# Varying an antibody against a bacterial HPt domain

The target is an HPt domain-containing protein from an Alphaproteobacteria bacterium. Domains of this family typically relay phosphoryl groups in two-component signalling.

Target sequence: MGYDVDVIDLDMLKQVQTLLKERWPELVDGYLESATTYIDNIKNGLVDGDAHVVSSNAHPLKSSSSGIGIVSVGEIAGAIEDGAKGAIENGADMSHLDDLVLLLDDAFQRAVPRLRATVGECASV

Starting antibody Fv, heavy and light chains: VH: QVQLQESGPGLVKPSETLSLTCTVSGGSISSSFLSWIRQPPGKGLEWIGYILSSGTANYNPSLKSRVTISVDTSKKQFSLKLSSVTAADTAVYYCARRAVSGDNIRSIIWGQGTMVTVSS VL: QSALTQPASVSGSPGQSITISCTGTSSDIGGSNSISWYQQHPGKAPKFMIYDVSKRASGVSNRFSGSKSGNTASLTISGLQAEDEADYYCSSLGPKRIIAFGGGTKLTVL

Computed backbone of the complex, before any changes:
Amino acid sequence: MGYDVDVIDLDMLKQVQTLLKERWPELVDGYLESATTYIDNIKNGLVDGDAHVVSSNAHPLKSSSSGIGIVSVGEIAGAIEDGAKGAIENGADMSHLDDLVLLLDDAFQRAVPRLRATVGECASV
Amino acid sequence: QVQLQESGPGLVKPSETLSLTCTVSGGSISSSFLSWIRQPPGKGLEWIGYILSSGTANYNPSLKSRVTISVDTSKKQFSLKLSSVTAADTAVYYCARRAVSGDNIRSIIWGQGTMVTVSS
Amino acid sequence: QSALTQPASVSGSPGQSITISCTGTSSDIGGSNSISWYQQHPGKAPKFMIYDVSKRASGVSNRFSGSKSGNTASLTISGLQAEDEADYYCSSLGPKRIIAFGGGTKLTVL
């Protein structure tokens, strides 16, 4: 799989930041808390072989990440969701999701400091 | 050109904690399973566990109560602690990295291994 | 505890083909595509040879091939050479993402 782990849509991110103004720090904190939970649940779902847990956590991670421009996390979460749906619908093997989780971890770790830096930028305005 | 090197004491007393560090050079530890494996003299390989750079770990159930693996991303190191050791823990200890690159190339690199003897 | 069974030893003459088996269950071999093979010469670290059942690692000779049928994975070495004399281990990513190794097979080249 050919996923870039370091993609943020800076224009979209700044548009959402501008729209939310003083509420941007709250959105960032909520996103980071929720995304951390979704990623942990995805990892545990894979350990347990529970495709429903994987799918139901990958979907909101995809949507919330894409909605603020965290492109790499959103795309990798989408691929994880698709793989889990394949397992639910067709009994497809989920072993390829292990590599996607490695890429998801990397992408999220890269995004966190970049997103937190925008809160410091906002506070200084 | 990624290389892994184990380091730590080669002799540990019974009931003490075995502590090893693996240093990764020539590459990143991101997008990787960072693993510890051991091999008692003249015997086969036994998986101890792995850690991701995010701190998520998974352990061999037979060792889980005594093992902790940790990672220091700034130093590109990951460590093994195995508590309450006995002579049965005498082995060559290897670290290994299984990575997925941005080009989807999967690689597995092992360290040279370090012998740890548990003896009074 | 090894969930994967390998023969303790196999032997062959230069130029022959040999096969090393690795037998497990439906959950650790039959249903798994994360099966690997390692070569270990005495006093050396294991060398990564085969992954995902049949894919050769970088720099590995095409004399080495992997396959799976039912609950048995196989490593085949064709055109046997003296330097192939080593221990061979299979591994799988099983349930709960537990990694299991086979007990190892000593290959002797006569």

The site is a mostly helical surface, where target D48, D98, D99, D105 and D106 lie among the nonpolar L46, V47 and L102 and the basic K43. Numbering runs sequentially along each chain, without an antibody scheme.

All structures and binding effects here come from computed models of the complex, not from measurement. Each variant is built on and compared with the template, the best design so far.

## Light R97M

Light R97, in CDR-L3, rests against target L46 and V47 and forms a salt bridge with target D98. Replacing it with methionine is predicted to diminish binding sharply. The model finds no reliable placement for the antibody. Methionine is long but uncharged, so the light chain may miss its positive partner for target D98.

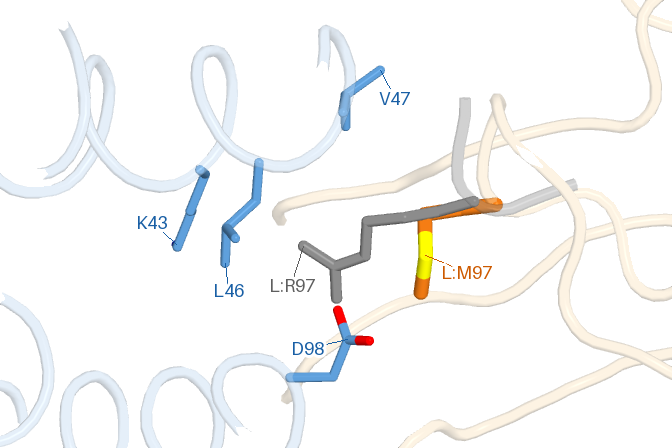
Light R97M overlaid on the template's pose near target L46, V47 and D98, with the old side chain gray, the new one orange and target residues blue. Each close-up shows one of several predicted models, with close polar atoms joined by dashes; the discussion ignores those that don't recur across predictions.

## Heavy S31D

In CDR-H1, heavy S31 hydrogen-bonds to target D106. Aspartate here is predicted to impair binding severely, and the docking becomes uncertain. A negative charge facing target D105 and D106 probably brings repulsion where the hydroxyl was welcome.

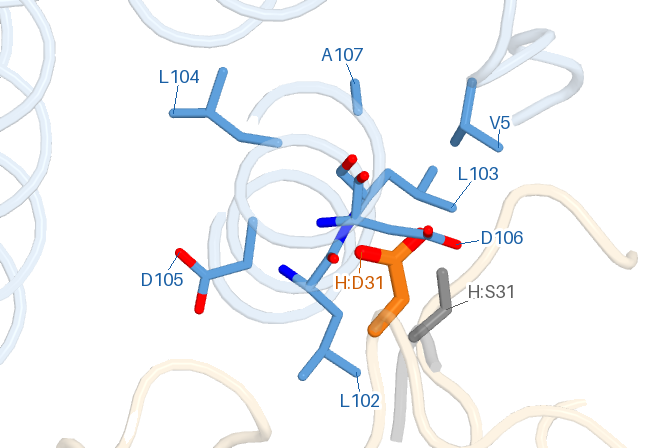
Heavy S31D overlaid on the template's pose near target L102, D105 and D106.

## Light R97G

This substitution removes the light R97 side chain that meets target L46, V47 and D98. Binding is predicted to diminish greatly. The antibody docks differently, with the glycine only grazing target R110. Losing both packing and charge plausibly leaves too little to hold CDR-L3 in place.

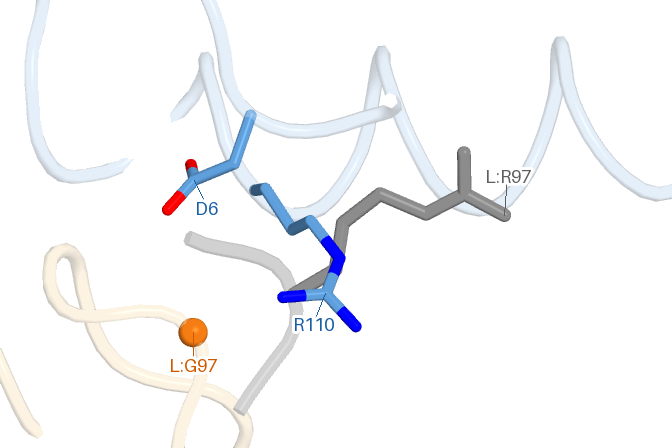
Light R97G near target D6 and R110, with the template overlaid on the new pose.

## Light G31K

Light G31, in CDR-L1, makes only glancing contact with target D93. Lysine is predicted to leave binding essentially unchanged, so the template stays. The new side chain is just as loosely engaged, suggesting that an opposite charge at the rim adds little unless it pairs up.

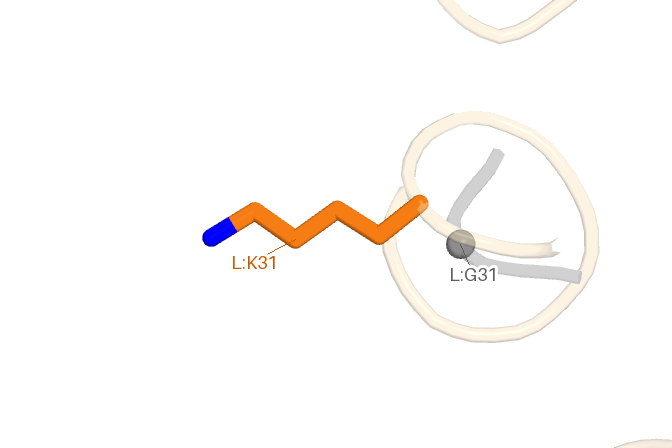
Light G31K, with no target residue close enough to draw.

## Heavy F33R

The ring of heavy F33, in CDR-H1, lies against target D98 and L102. With arginine, predicted binding holds about level, and the template is kept. The arginine merely brushes both residues, while packing is lost between heavy L52 and target L102 and between light K96 and target V47. General attraction to the acidic surface might offset these losses, but the contacts do not show it.

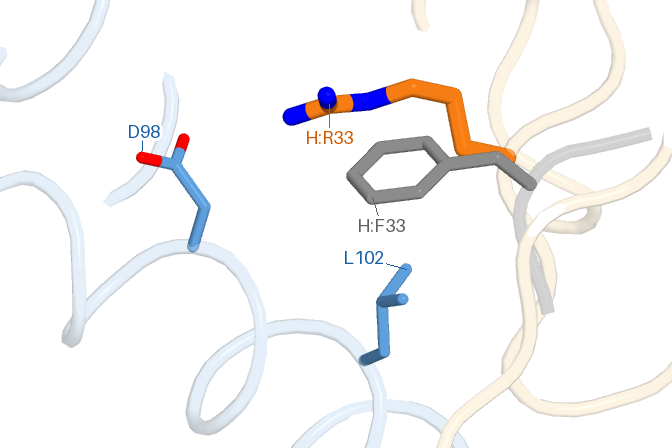
Heavy F33R beside target D98 and L102.

## Light L93Y

Light L93, in CDR-L3, sits just within reach of target D98. Tyrosine is predicted to impair binding. It gets no better hold on that aspartate, and the antibody shifts. Heavy S54 loses its hydrogen bonds to target K43 and D105, and light K96 stops packing against target V47. The bulky ring may displace the antibody without offering anything in return.

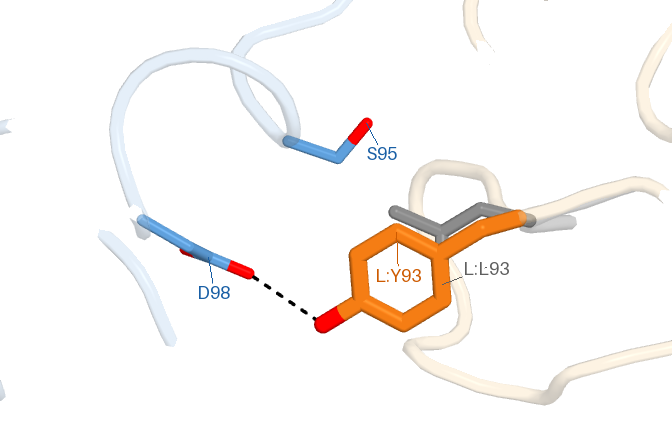
Light L93Y near target S95 and D98, with the template overlaid on the new pose.

## Heavy S32L/S54R

Heavy S32, in CDR-H1, skims target L102, while heavy S54, in CDR-H2, hydrogen-bonds to target K43 and D105. Together, leucine and arginine are predicted to diminish binding drastically. No dependable complex emerges. Either larger side chain could crowd its surroundings, and the pair cannot tell us which is responsible.

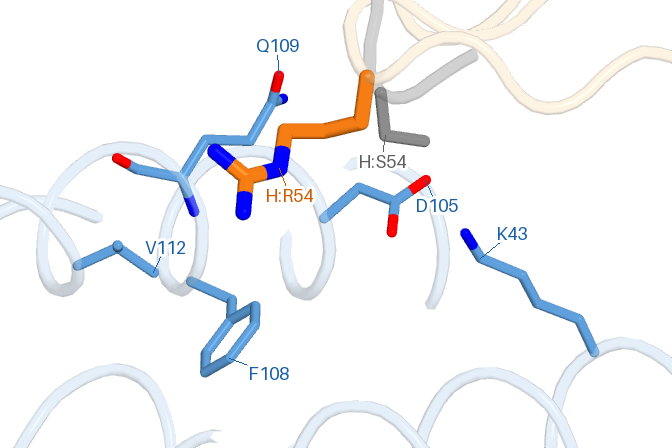
Heavy S54R overlaid on the template's pose near target K43, D105 and Q109.

## Heavy S54T

Threonine keeps the hydroxyl that heavy S54 offers to target K43 and D105, and adds a methyl group. The change is predicted to impair binding badly, leaving the antibody's position unresolved. A hydroxyl alone seems insufficient: this spot may need serine's small size or backbone geometry.

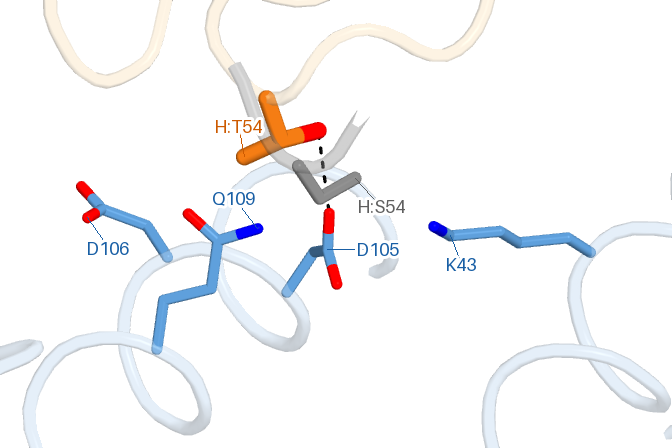
Heavy S54T among target K43, D105, D106 and Q109.

## Heavy G102R

Heavy G102, in CDR-H3, has slight contact with target G2. Arginine is predicted to diminish binding steeply, and no trustworthy pose remains. So faint a contact does not explain this; perhaps the loop needs glycine's flexibility.

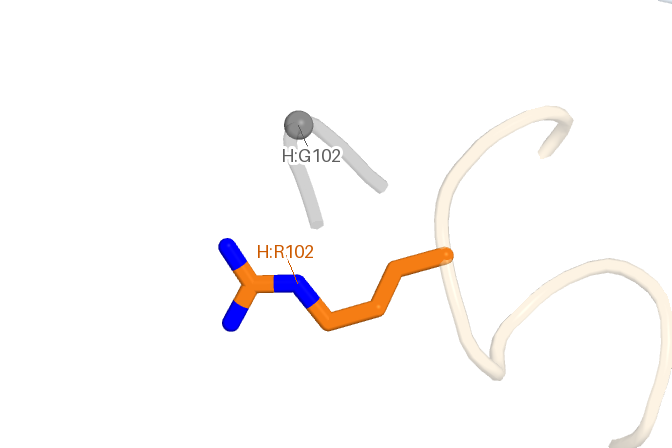
Heavy G102R overlaid on the template's pose, with no target residue close enough to draw.

## Heavy S32D

Heavy S32, at the edge of target L102, now changes alone. Aspartate is predicted to impair binding greatly. The antibody adopts another pose, in which the new residue has no lasting target contact. As at heavy position 31, negative charge may be unwelcome near the acidic helix, though a disturbed loop is also possible.

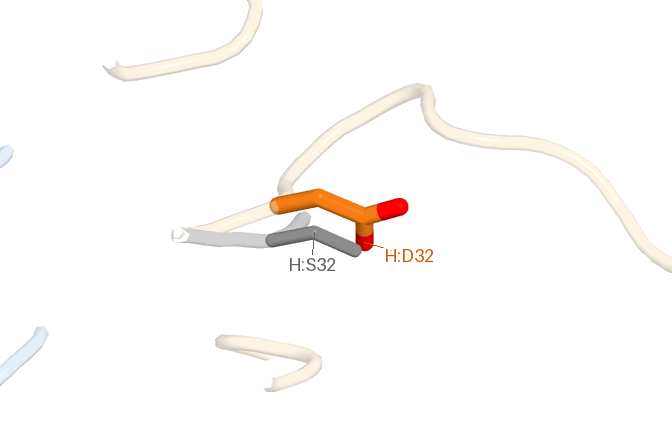
Heavy S32D, with the template overlaid on the new pose and no target residue close enough to draw.

## Heavy S30N/N104K

Heavy S30, in CDR-H1, leans on target D106, and heavy N104, in CDR-H3, grazes target M1 and G2. The double substitution is predicted to diminish binding substantially. With no credible docking to inspect, neither change can be singled out. Both lengthen a side chain, so crowding is one possibility.

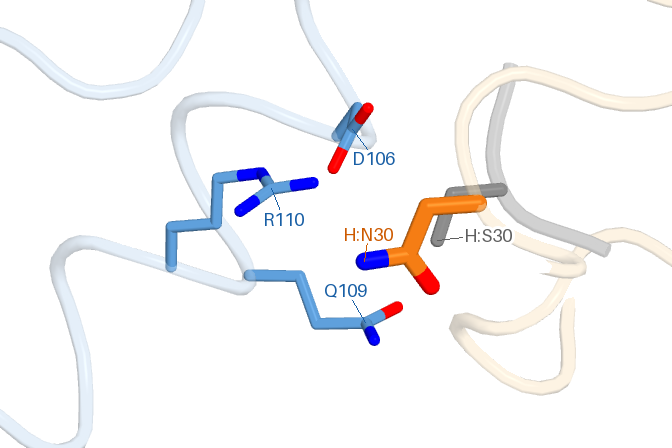
Heavy S30N beside target D106, Q109 and R110.

## Light L93K

Lysine replaces light L93, which only brushes target D98. It is predicted to boost binding greatly, and the variant becomes the template. Light K93 forms a salt bridge with target D98, apparently outweighing the loss of the hydrogen bond from heavy S54 to target K43. Unlike leucine or tyrosine, lysine offers a positive charge on a flexible stem, which suits a carboxylate at the limit of reach.

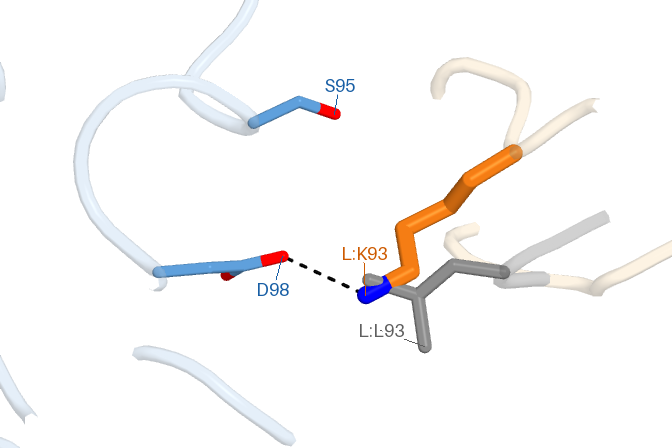
Light L93K beside target S95 and D98.

## Light P95K

Light P95, in CDR-L3, has no persistent contact with the target in this template. Lysine is predicted to diminish binding. It only skims target V47 and finds no acidic partner. Proline's restraint on the backbone may help shape the loop for its neighbours.

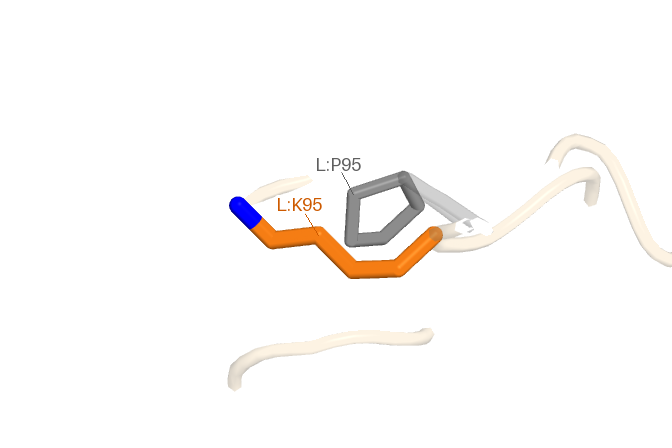
Light P95K, with the template overlaid on the new pose and no target residue close enough to draw.

## Heavy T56K

In the current template, heavy T56 of CDR-H2 hydrogen-bonds to target N44 and nestles against target N44 and V47. Lysine is predicted to improve binding, and it joins light K93 in the template. It preserves the packing and reaches target D48 for a salt bridge. Nearby, heavy S53 gains a hydrogen bond to target K43, while heavy S54 settles against target K43 and hydrogen-bonds to target N44. Lysine probably fits because its stem covers the valine while its tip meets the acid.

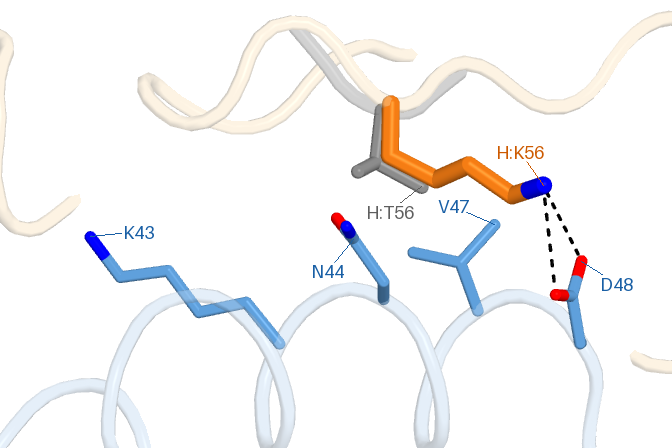
Heavy T56K among target K43, N44, V47 and D48.

## Heavy F33L/light R97I

Heavy F33 lies against target D98 and L102. Light R97 now packs against target L46, hydrogen-bonds to its backbone and forms a salt bridge with target D98. The pair of substitutions is predicted to boost binding, and both enter the template.

Heavy L33 keeps the contact with target L102, and light I97 fits against target L46, S95 and D98. Heavy S30 gains a hydrogen bond to target D105, while heavy S31 gives up hydrogen bonds to target D105 and the backbone of target D106. Heavy N104 leaves target L103 to engage target M1 and the backbone of target G2.

Neither substitution can take the credit alone. Light K93, absent when methionine and glycine were tried, now pairs with target D98 and may make the arginine's charge dispensable.

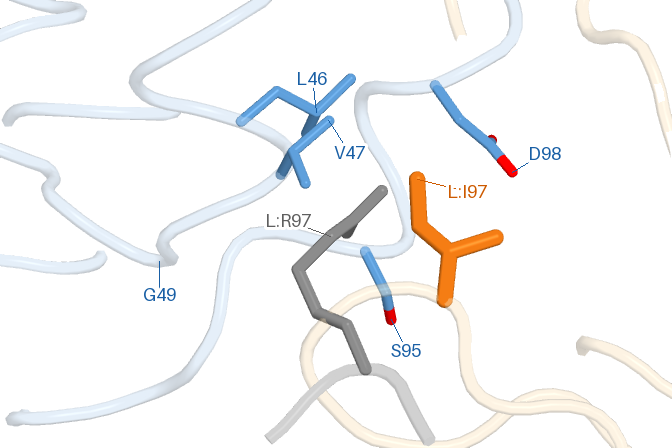
Light R97I among target L46, V47, G49, S95 and D98.

## Heavy A57V/light P95S

Heavy A57, in CDR-H2, grazes target V47, and light P95 now rests on target D93. Together, these substitutions are predicted to impair binding severely. The valine remains marginal, the serine makes no stable contact, and the pose shifts. Heavy S30 loses its hydrogen bonds to target K43 and D105, and heavy L33 parts from target L102. Removing the proline may again loosen CDR-L3, although the valine could also contribute.

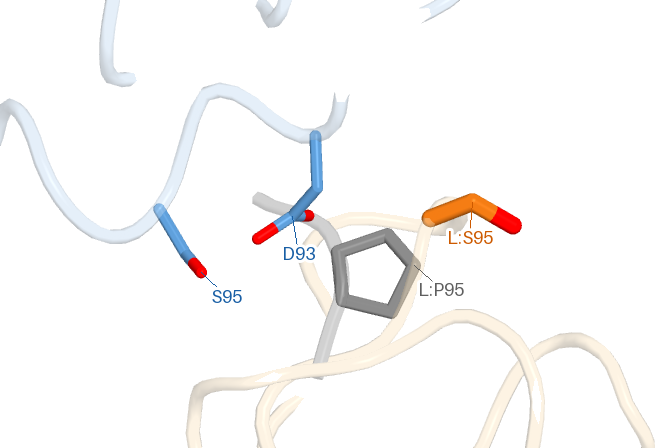
Light P95S near target D93 and S95.

## What the target wants from a binder

The best design carries heavy F33L/T56K and light L93K/R97I. Its interface is modelled with confidence, and it is predicted to bind far better than the starting antibody.

Final sequences: VH: QVQLQESGPGLVKPSETLSLTCTVSGGSISSSLLSWIRQPPGKGLEWIGYILSSGKANYNPSLKSRVTISVDTSKKQFSLKLSSVTAADTAVYYCARRAVSGDNIRSIIWGQGTMVTVSS VL: QSALTQPASVSGSPGQSITISCTGTSSDIGGSNSISWYQQHPGKAPKFMIYDVSKRASGVSNRFSGSKSGNTASLTISGLQAEDEADYYCSSKGPKIIIAFGGGTKLTVL

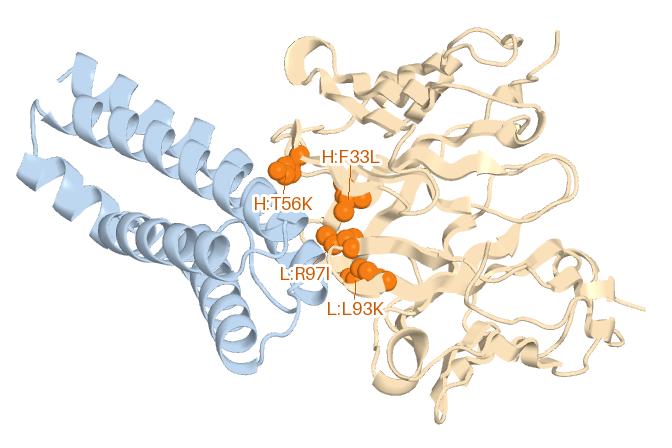
The final complex, with the target pale blue, the antibody pale orange and the side chains that differ from the start as orange spheres.

The predictions favor positive charges placed where they can pair with an acid: light K93 with target D98, and heavy K56 with target D48. Heavy R98 also bridges to target D98 and D99, and heavy R106 to target D99. Lysine without a partner, at light position 31 or 95, brings no predicted gain.

Between these charges, the models favor nonpolar packing. Heavy L33 and V100 cover target L102, heavy Y50 and L52 meet target V47, and light I97 sits against target L46. Small polar residues complete the interface: heavy S30, S31, S53 and S54 hydrogen-bond around target K43, N44 and D105, and heavy N104 holds the backbone of target G2 and Y3.

The predictions argue against aspartate at heavy position 31 or 32, anything larger than serine at heavy 54, and tyrosine at light 93. They favor keeping heavy G102 and light P95, possibly for loop shape. Replacing light R97 is favored only as tested with isoleucine, alongside heavy L33 and with light K93 already serving target D98.